# Mutational analysis of a minibinder against ribosomal silencing factor RsfS

Target, RsfS from Legionellales: MLTQVQILNQIEHVLEEMKAQDIIKIDVSKKTSIADFMIICTGRASRHVAAIAEELYAQLKKSGLDYLRISGTEHGEWALIDCGDVIVHIMQPEIRAYYNLEEIWSDNPQSQNHA

Starting binder, 67 residues: MSKVEKFGYRILKPIKKGEGSLDHYDAAFILFRRIANSEEYKNDPKVQKLYKRVEKALKEAKEKAAQ

Computed backbone of the complex, before any changes:
């Protein structure tokens, strides 16, 4: 059984290996009950998004995760890998900008302090 | 309007207008369903009503596309 840290490390490794762009990891554990981490990245085109998602799913399944869901690979605009505590979003650039998932769990912007 | 409601309307509006493809709505809906079922929102009437609107609109759009 993989720990959460091991799951996160494997996800980041696969995303980097598959050339996903602009990979971010958001700790949402104190902001919502739906997960501990959201990982969001960009695929260049539908086939790239689908390829990243399919490879990630295969590697995580091989690692023995009990709860693992995949969606969105048929058309590849936005693929989602649900690991329970960690949810991975692989999106084409236009789709990522439109939904702006980071905004949902962002803190309010803080004023820049005078230096 | 809450950030969660904004997200829900980002799903709903293009479906209702017939704009864009249906390709990404599975992932968007899965995420919104997860949010709507969460402790924070399961008893929030605005989010629950919006979730049901999104669910119905997506189901109808998929049925139309399959014809």
């Amino acid at each position: 059984m993989l720990t959460q840290v091991q799951i996160l490390n494997q996800i980041e490794h696969v995303l980097e290996e598959m050339k996903a762009q602009d990979i971010i990891k958001i700790d949402v554990s104190k902001k919502t009950s739906i997960a501990d981490f959201m990982i969001i990245c960009t695929g260049r085109a539908s086939r790239h998004v689908a390829a990243i998602a399919e490879e990630l799913y295969a590697q995580l399944k091989k690692s023995g995760l009990d709860y693992l869901r995949i969606s969105g690979t048929e058309h590849g605009e936005w693929a989602l890998i649900d690991c329970g505590d960690v949810i991975v979003h692989i999106m084409q650039p236009e789709i990522r900008a439109y939904y702006n998932l980071e905004e949902i769990w962002s803190d309010n912007p803080q004023s820049q302090n005078h230096a | 309007m809450s950030k969660v409601e904004k997200f829900g309307y980002r799903i709903l509006k293009p479906i209702k207008k017939g704009e864009g493809s249906l390709d990404h709505y599975d992932a968007a809906f899965i995420l919104f369903r997860r949010i709507a079922n969460s402790e924070e929102y399961k008893n929030d009437p605005k989010v629950q009503k919006l979730y049901k609107r999104v669910e119905k609109a997506l189901k109808e759009a998929k049925e139309k596309a399959a014809q």

The target site combines strand residues W78, L80, I87 and H89 with helical residues I95, Y98, Y99, L101, I104 and W105. Around this largely nonpolar surface lie the acidic D82 and E103 and two loops, T32 to I34 and G72 to E77. The starting binder meets the site with two helices, the first presenting K3, K6, F7 and R10 and the second a face running from D23 to I35.

The structures are modeled, so every effect on binding is a prediction rather than a measurement. Each round mutates the parent sequence, meaning the best design so far, and is judged against it.

## 1. E40V

E40V is predicted to impair binding. In a binder loop, E40 rests against target T32 and S33 and hydrogen bonds to both. Valine makes no lasting contact, and the backbone of binder E39 also loses its bond to S33. The contacts cannot tell whether the cost comes from these losses or from placing a branched, nonpolar residue in the loop. The starting design remains the parent sequence.

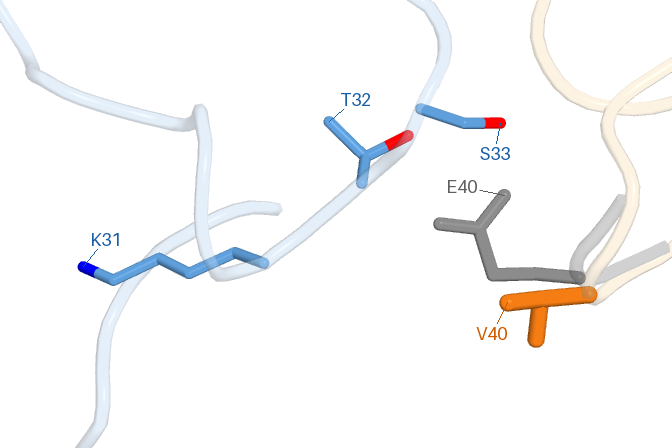
E40V beside target K31, T32 and S33, with the old side chain gray, the new one orange and target residues blue. In every panel, a dashed line is a polar contact in that particular model; the text counts only contacts that most of the models share.

## 2. R10Y+L31Y

The pair R10Y+L31Y is computed to be unfavorable. On the first helix, Y10 still lies against target Y98 and Y99 but lacks arginine's salt bridge to E103 and its bond to the Y99 backbone. On the second, Y31 gives up target W78, reaches I34 and M38, and hydrogen bonds to W105. Either the lost charge pair or the shifted packing could be responsible, and neither mutation is kept.

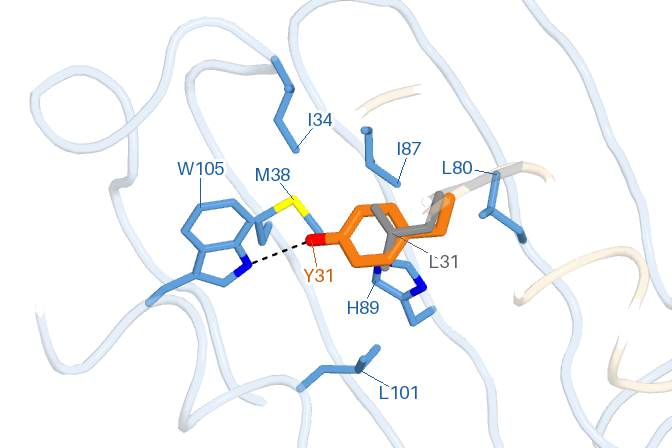
L31Y among target I34, M38, H89, L101 and W105.

## 3. A27K+I30V+I35N

A27K+I30V+I35N is predicted to impair binding severely. Along the second helix, K27 adds contact with target S71, but V30 leaves target L80 and N35 only grazes target I104 and W105. Binder F7 also separates from target W78. Thinning the nonpolar packing while putting a charge beside it probably explains the decline, and the set is discarded.

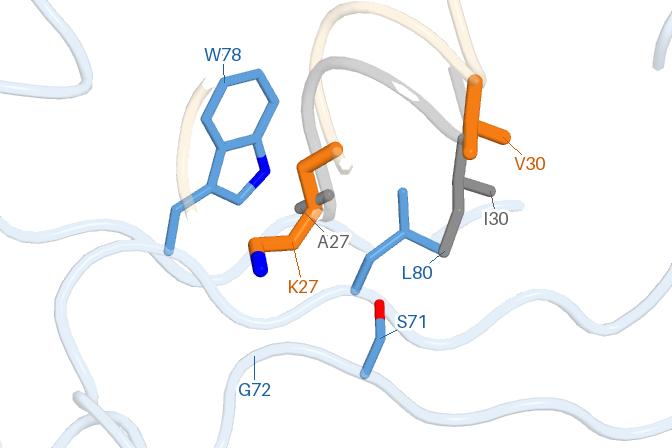
A27K and I30V near target S71, G72, W78 and L80.

## 4. A27V

A27V is computed to be favorable. Valine touches the same target residues as alanine, W78 and L80, and its added methyl groups probably fill the space over them more fully. The gain comes even though binder K3 and H24 lose hydrogen bonds to target S106 and E77, respectively. V27 enters the parent sequence.

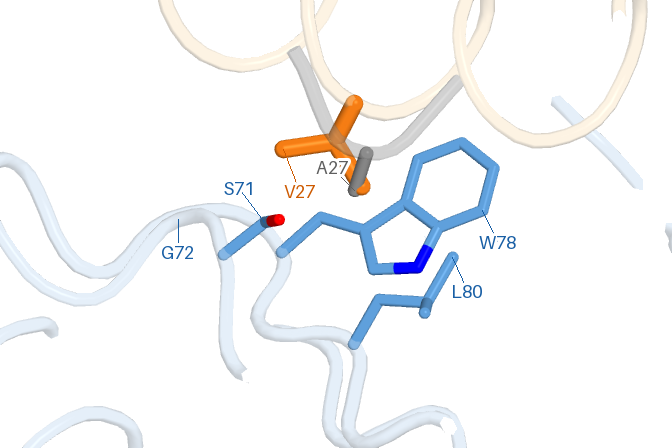
A27V with target S71, G72, W78 and L80.

## 5. S21K+H24Y+L31W

For S21K+H24Y+L31W, the computed effect is strongly unfavorable. Loop residue K21 forms a salt bridge with target E77, while Y24 retains histidine's packing without its hydrogen bond to target Y99. W31 exchanges target W78 and L101 for I34, M38 and I87, and binder V27 loses target L80. Both aromatics tried at position 31 thus abandon W78, suggesting a poor fit, although neither is tested alone. The parent sequence is unchanged.

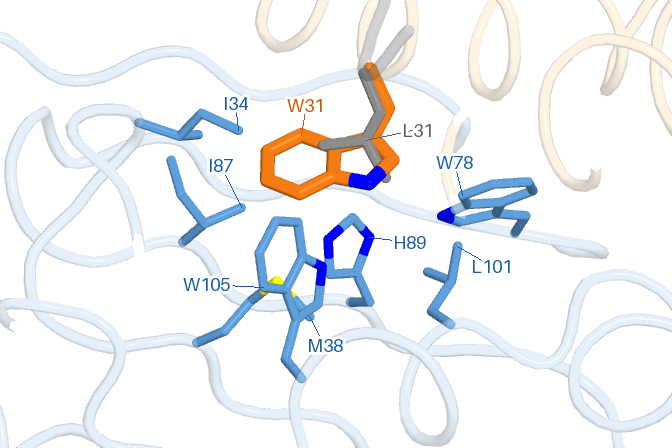
L31W amid target I34, M38, W78, I87, H89 and L101.

## 6. D23E+I35L

D23E+I35L leaves predicted binding about the same. The longer E23 hydrogen bonds to the target backbone at E74, H75 and G76, though it remains near the like charge of E77. L35 shifts from target W105 to I34, and binder R34 loses target G84 and I87. Gains at one end of the helix may offset losses at the other. The pair is not carried forward.

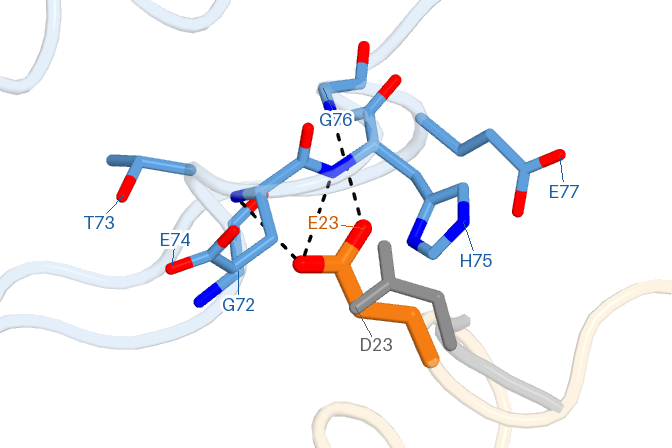
D23E alongside the target loop from G72 to E77.

## 7. H24S

H24S is computed to be roughly neutral. Serine hydrogen bonds to target E77 but surrenders histidine's contacts with target I95 and Y99, while binder P14 settles against target Y98. These changes may balance, which suggests that histidine is not essential here. The parent sequence keeps H24.

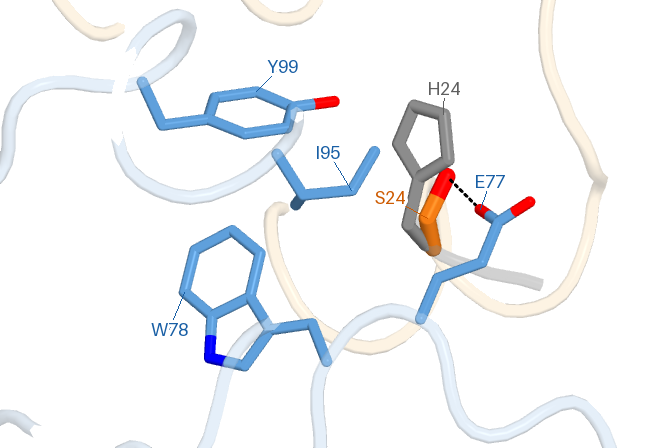
H24S with target E77, W78, I95 and Y99.

## 8. I30L+R34Q+S38W

I30L+R34Q+S38W is predicted to impair binding greatly. Binder R34 forms a salt bridge with target D82, bonds to the backbone of target I34 and G84, and lies against I34 and I87. Glutamine retains only the packing on target I34. L30 finds no stable partner, and W38 reaches target T32, I104 and W105 as binder E40 loses T32. Removal of the arginine network is a plausible cause, though not an isolated one, and all three mutations are dropped.

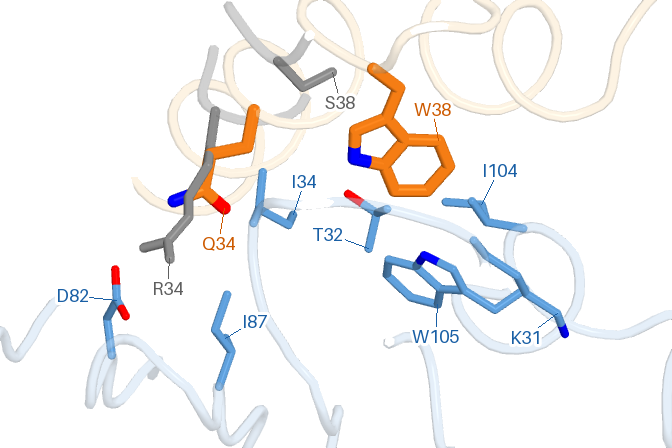
R34Q and S38W with target T32, I34, D82, I87, I104 and W105.

## 9. K3N+D23E

With K3N+D23E, predicted binding is essentially unchanged. Near the start of the first helix, N3 keeps contact with target E103 and I104 and adds a bond to the E103 backbone. E23 again bonds to the target loop backbone but sits near the acidic E74 and E77, so repulsion may cancel the benefit. The parent sequence stays as it is.

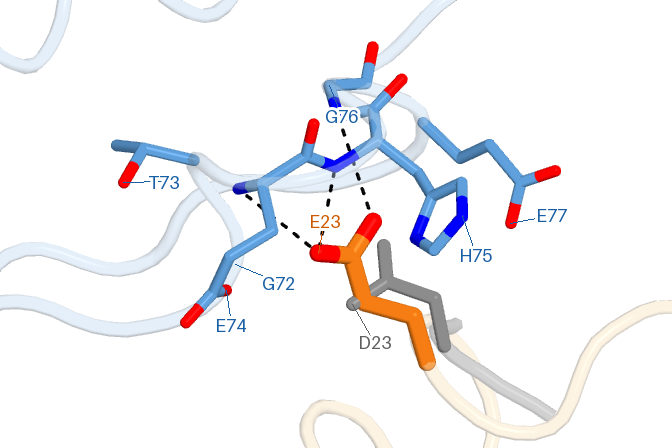
D23E facing target G72, E74, H75, G76 and E77.

## 10. K3N+D23E+A28G

K3N+D23E+A28G is predicted to improve binding. Only A28G distinguishes this round from the last, so it accounts for the gain in this background. Alanine contacts target W78 and Y99, whereas glycine merely brushes W78. Binder I11 now reaches both rings, and N3 adds hydrogen bonds to target S106. Removing a methyl group may let the helices seat more closely, despite glycine's usual cost to helix stability. All three mutations join the parent sequence.

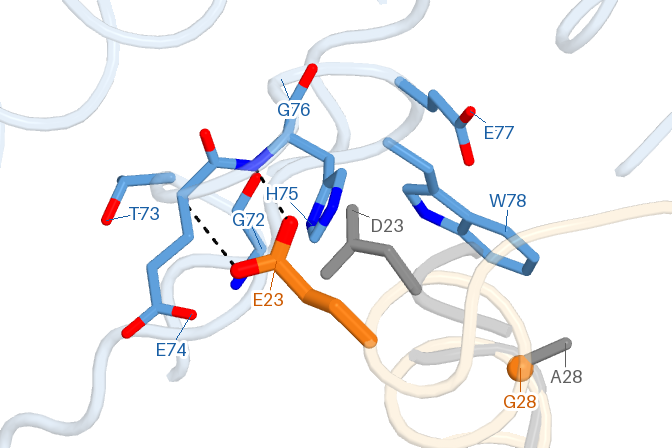
D23E and A28G with target residues G72 through W78.

## 11. N3Q+R10W+E23G

N3Q+R10W+E23G is computed to be highly unfavorable. Q3 retains only contact with target I104, W10 loses the salt bridge to target E103 and the bond to the Y99 backbone, and G23 scarcely meets the target loop. Binder I11 also withdraws from target W78 and Y99. The polar losses along the interface probably compound one another, and the variant is set aside.

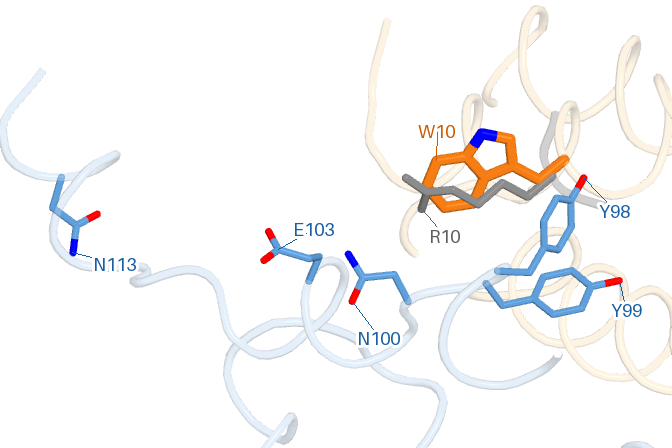
R10W near target Y98, Y99, N100 and E103.

## 12. F7K+E40Y

F7K+E40Y is predicted to impair binding sharply. The variant cannot be placed reliably on the target, so its contacts are unknown. In the parent sequence, F7 nestles among target W78, Y99, L101 and I104, where burying a charged lysine would probably be costly. E40Y may also contribute, and neither mutation is retained.

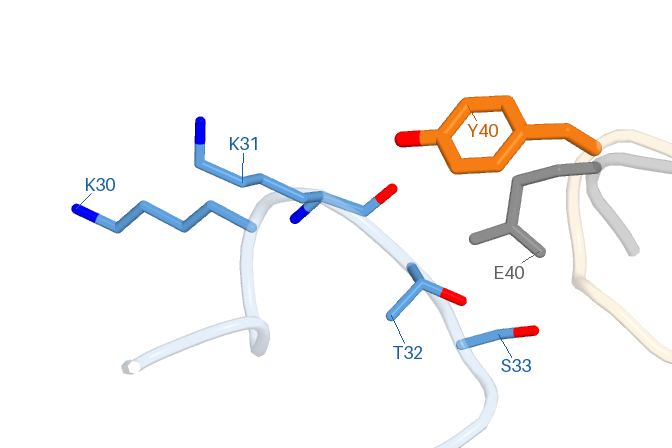
E40Y, overlaid on the pose of the parent sequence, beside target K30, K31, T32 and S33.

## 13. R10K

R10K is computed to be unfavorable and is not kept. Lysine preserves the salt bridge to target E103 and the contacts with Y98 and Y99, so its own interactions do not explain the result. Nearby, binder K6 loses its salt bridge to E103, and I11 loses target W78 and Y99. Arginine's longer reach and flat guanidinium group may position the helix in a way that charge alone cannot.

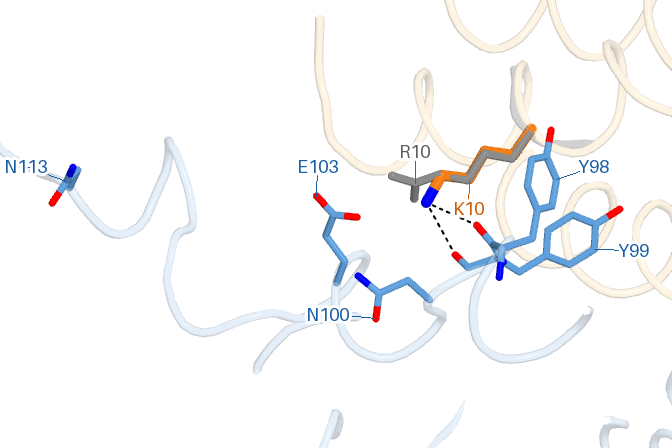
R10K with target Y98, Y99, N100 and E103.

## 14. I11V+H24L

I11V+H24L is predicted to improve binding. L24 forgoes hydrogen bonds to target E77 and Y99 but still touches both, and it adds packing against target W78 and I95. The shorter V11 only skims target Y99, and binder K6 loses its salt bridge to target E103. Better nonpolar coverage by leucine is a likely explanation, although the mutations are not tested separately. Both pass into the parent sequence.

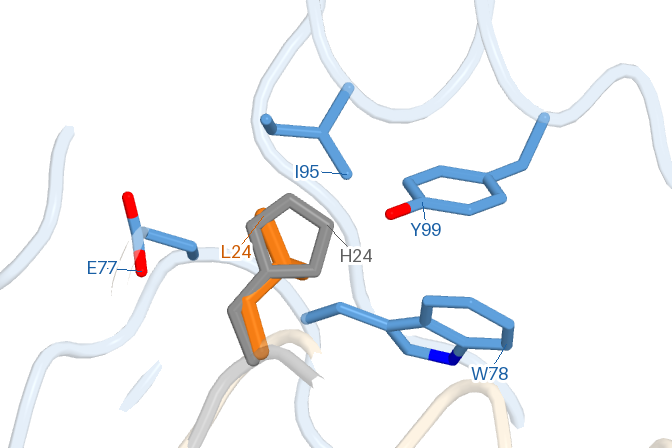
H24L among target E77, W78, I95 and Y99.

## 15. V27I+I30E

The computed effect of V27I+I30E is about neutral. I27 keeps target S71, W78 and L80 and extends to G72, while E30 makes no persistent contact. Binder R10 gains a bond to the target N100 backbone, but binder R34 loses target I34 and G84. These shifts may cancel, and the pair is not adopted.

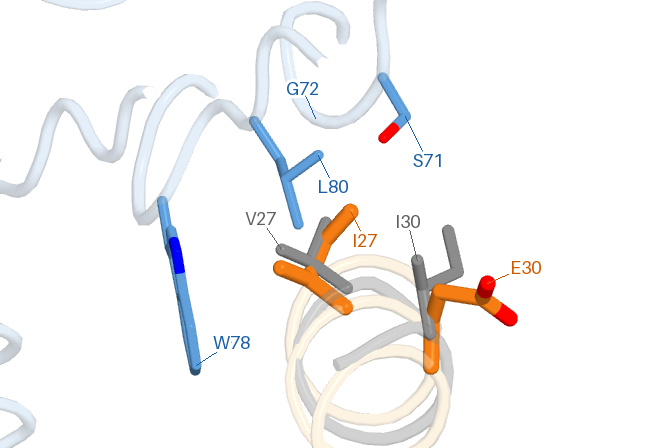
V27I and I30E beside target S71, G72, W78 and L80.

## 16. E39P+E40G

E39P+E40G makes little difference to predicted binding. P39, like the glutamate it replaces, only grazes target S33, while G40 gives up the contacts with target T32 and S33. Those bonds appear dispensable in this setting, so the penalty in round 1 may reflect valine itself or the different background. The parent sequence is retained.

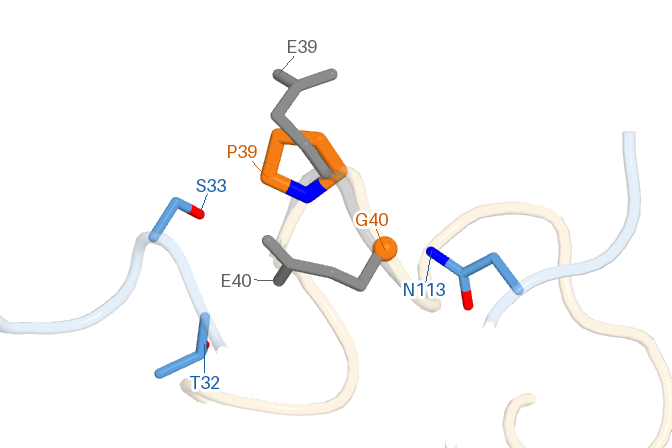
E39P and E40G near target T32, S33 and N113.

## Final design and target preferences

The best design comes from round 14 and carries K3N+I11V+D23E+H24L+A27V+A28G. It is predicted to bind far better than the starting design, and its interface is modeled with confidence.

Final binder: MSNVEKFGYRVLKPIKKGEGSLELYDVGFILFRRIANSEEYKNDPKVQKLYKRVEKALKEAKEKAAQ

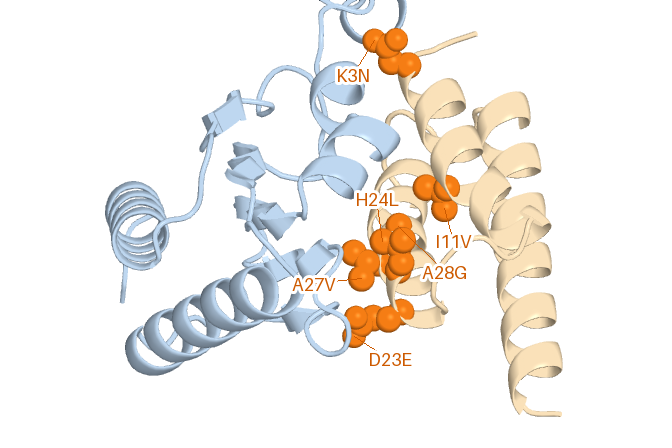
The whole final complex, with the target pale blue, the binder pale orange and side chains that differ from the start shown as orange spheres.

The predictions favor a closely fitted nonpolar face around target W78, built from phenylalanine at binder position 7, leucines at 24 and 31, and valine at 27, where isoleucine also seems tolerated. Glycine at 28 helps in the presence of N3 and E23, and I35 extends the face to target I104 and W105.

Around that core, the models favor arginine at binder position 10, against target Y98, Y99 and E103, and probably at 34, against target D82. Binder N3 and E23 hydrogen bond to the target backbone but bring no computed gain as a pair alone. Position 30 contributes little contact, and the loop at 39 and 40 accepts some replacements.

The clearest changes to avoid are lysine at binder position 10 and valine at 40, each computed to be unfavorable by itself. With less certainty, since they occur only in combinations, the predictions also disfavor lysine at 7 or 27, aromatic rings at 10 or 31, glutamine at 34 and asparagine at 35.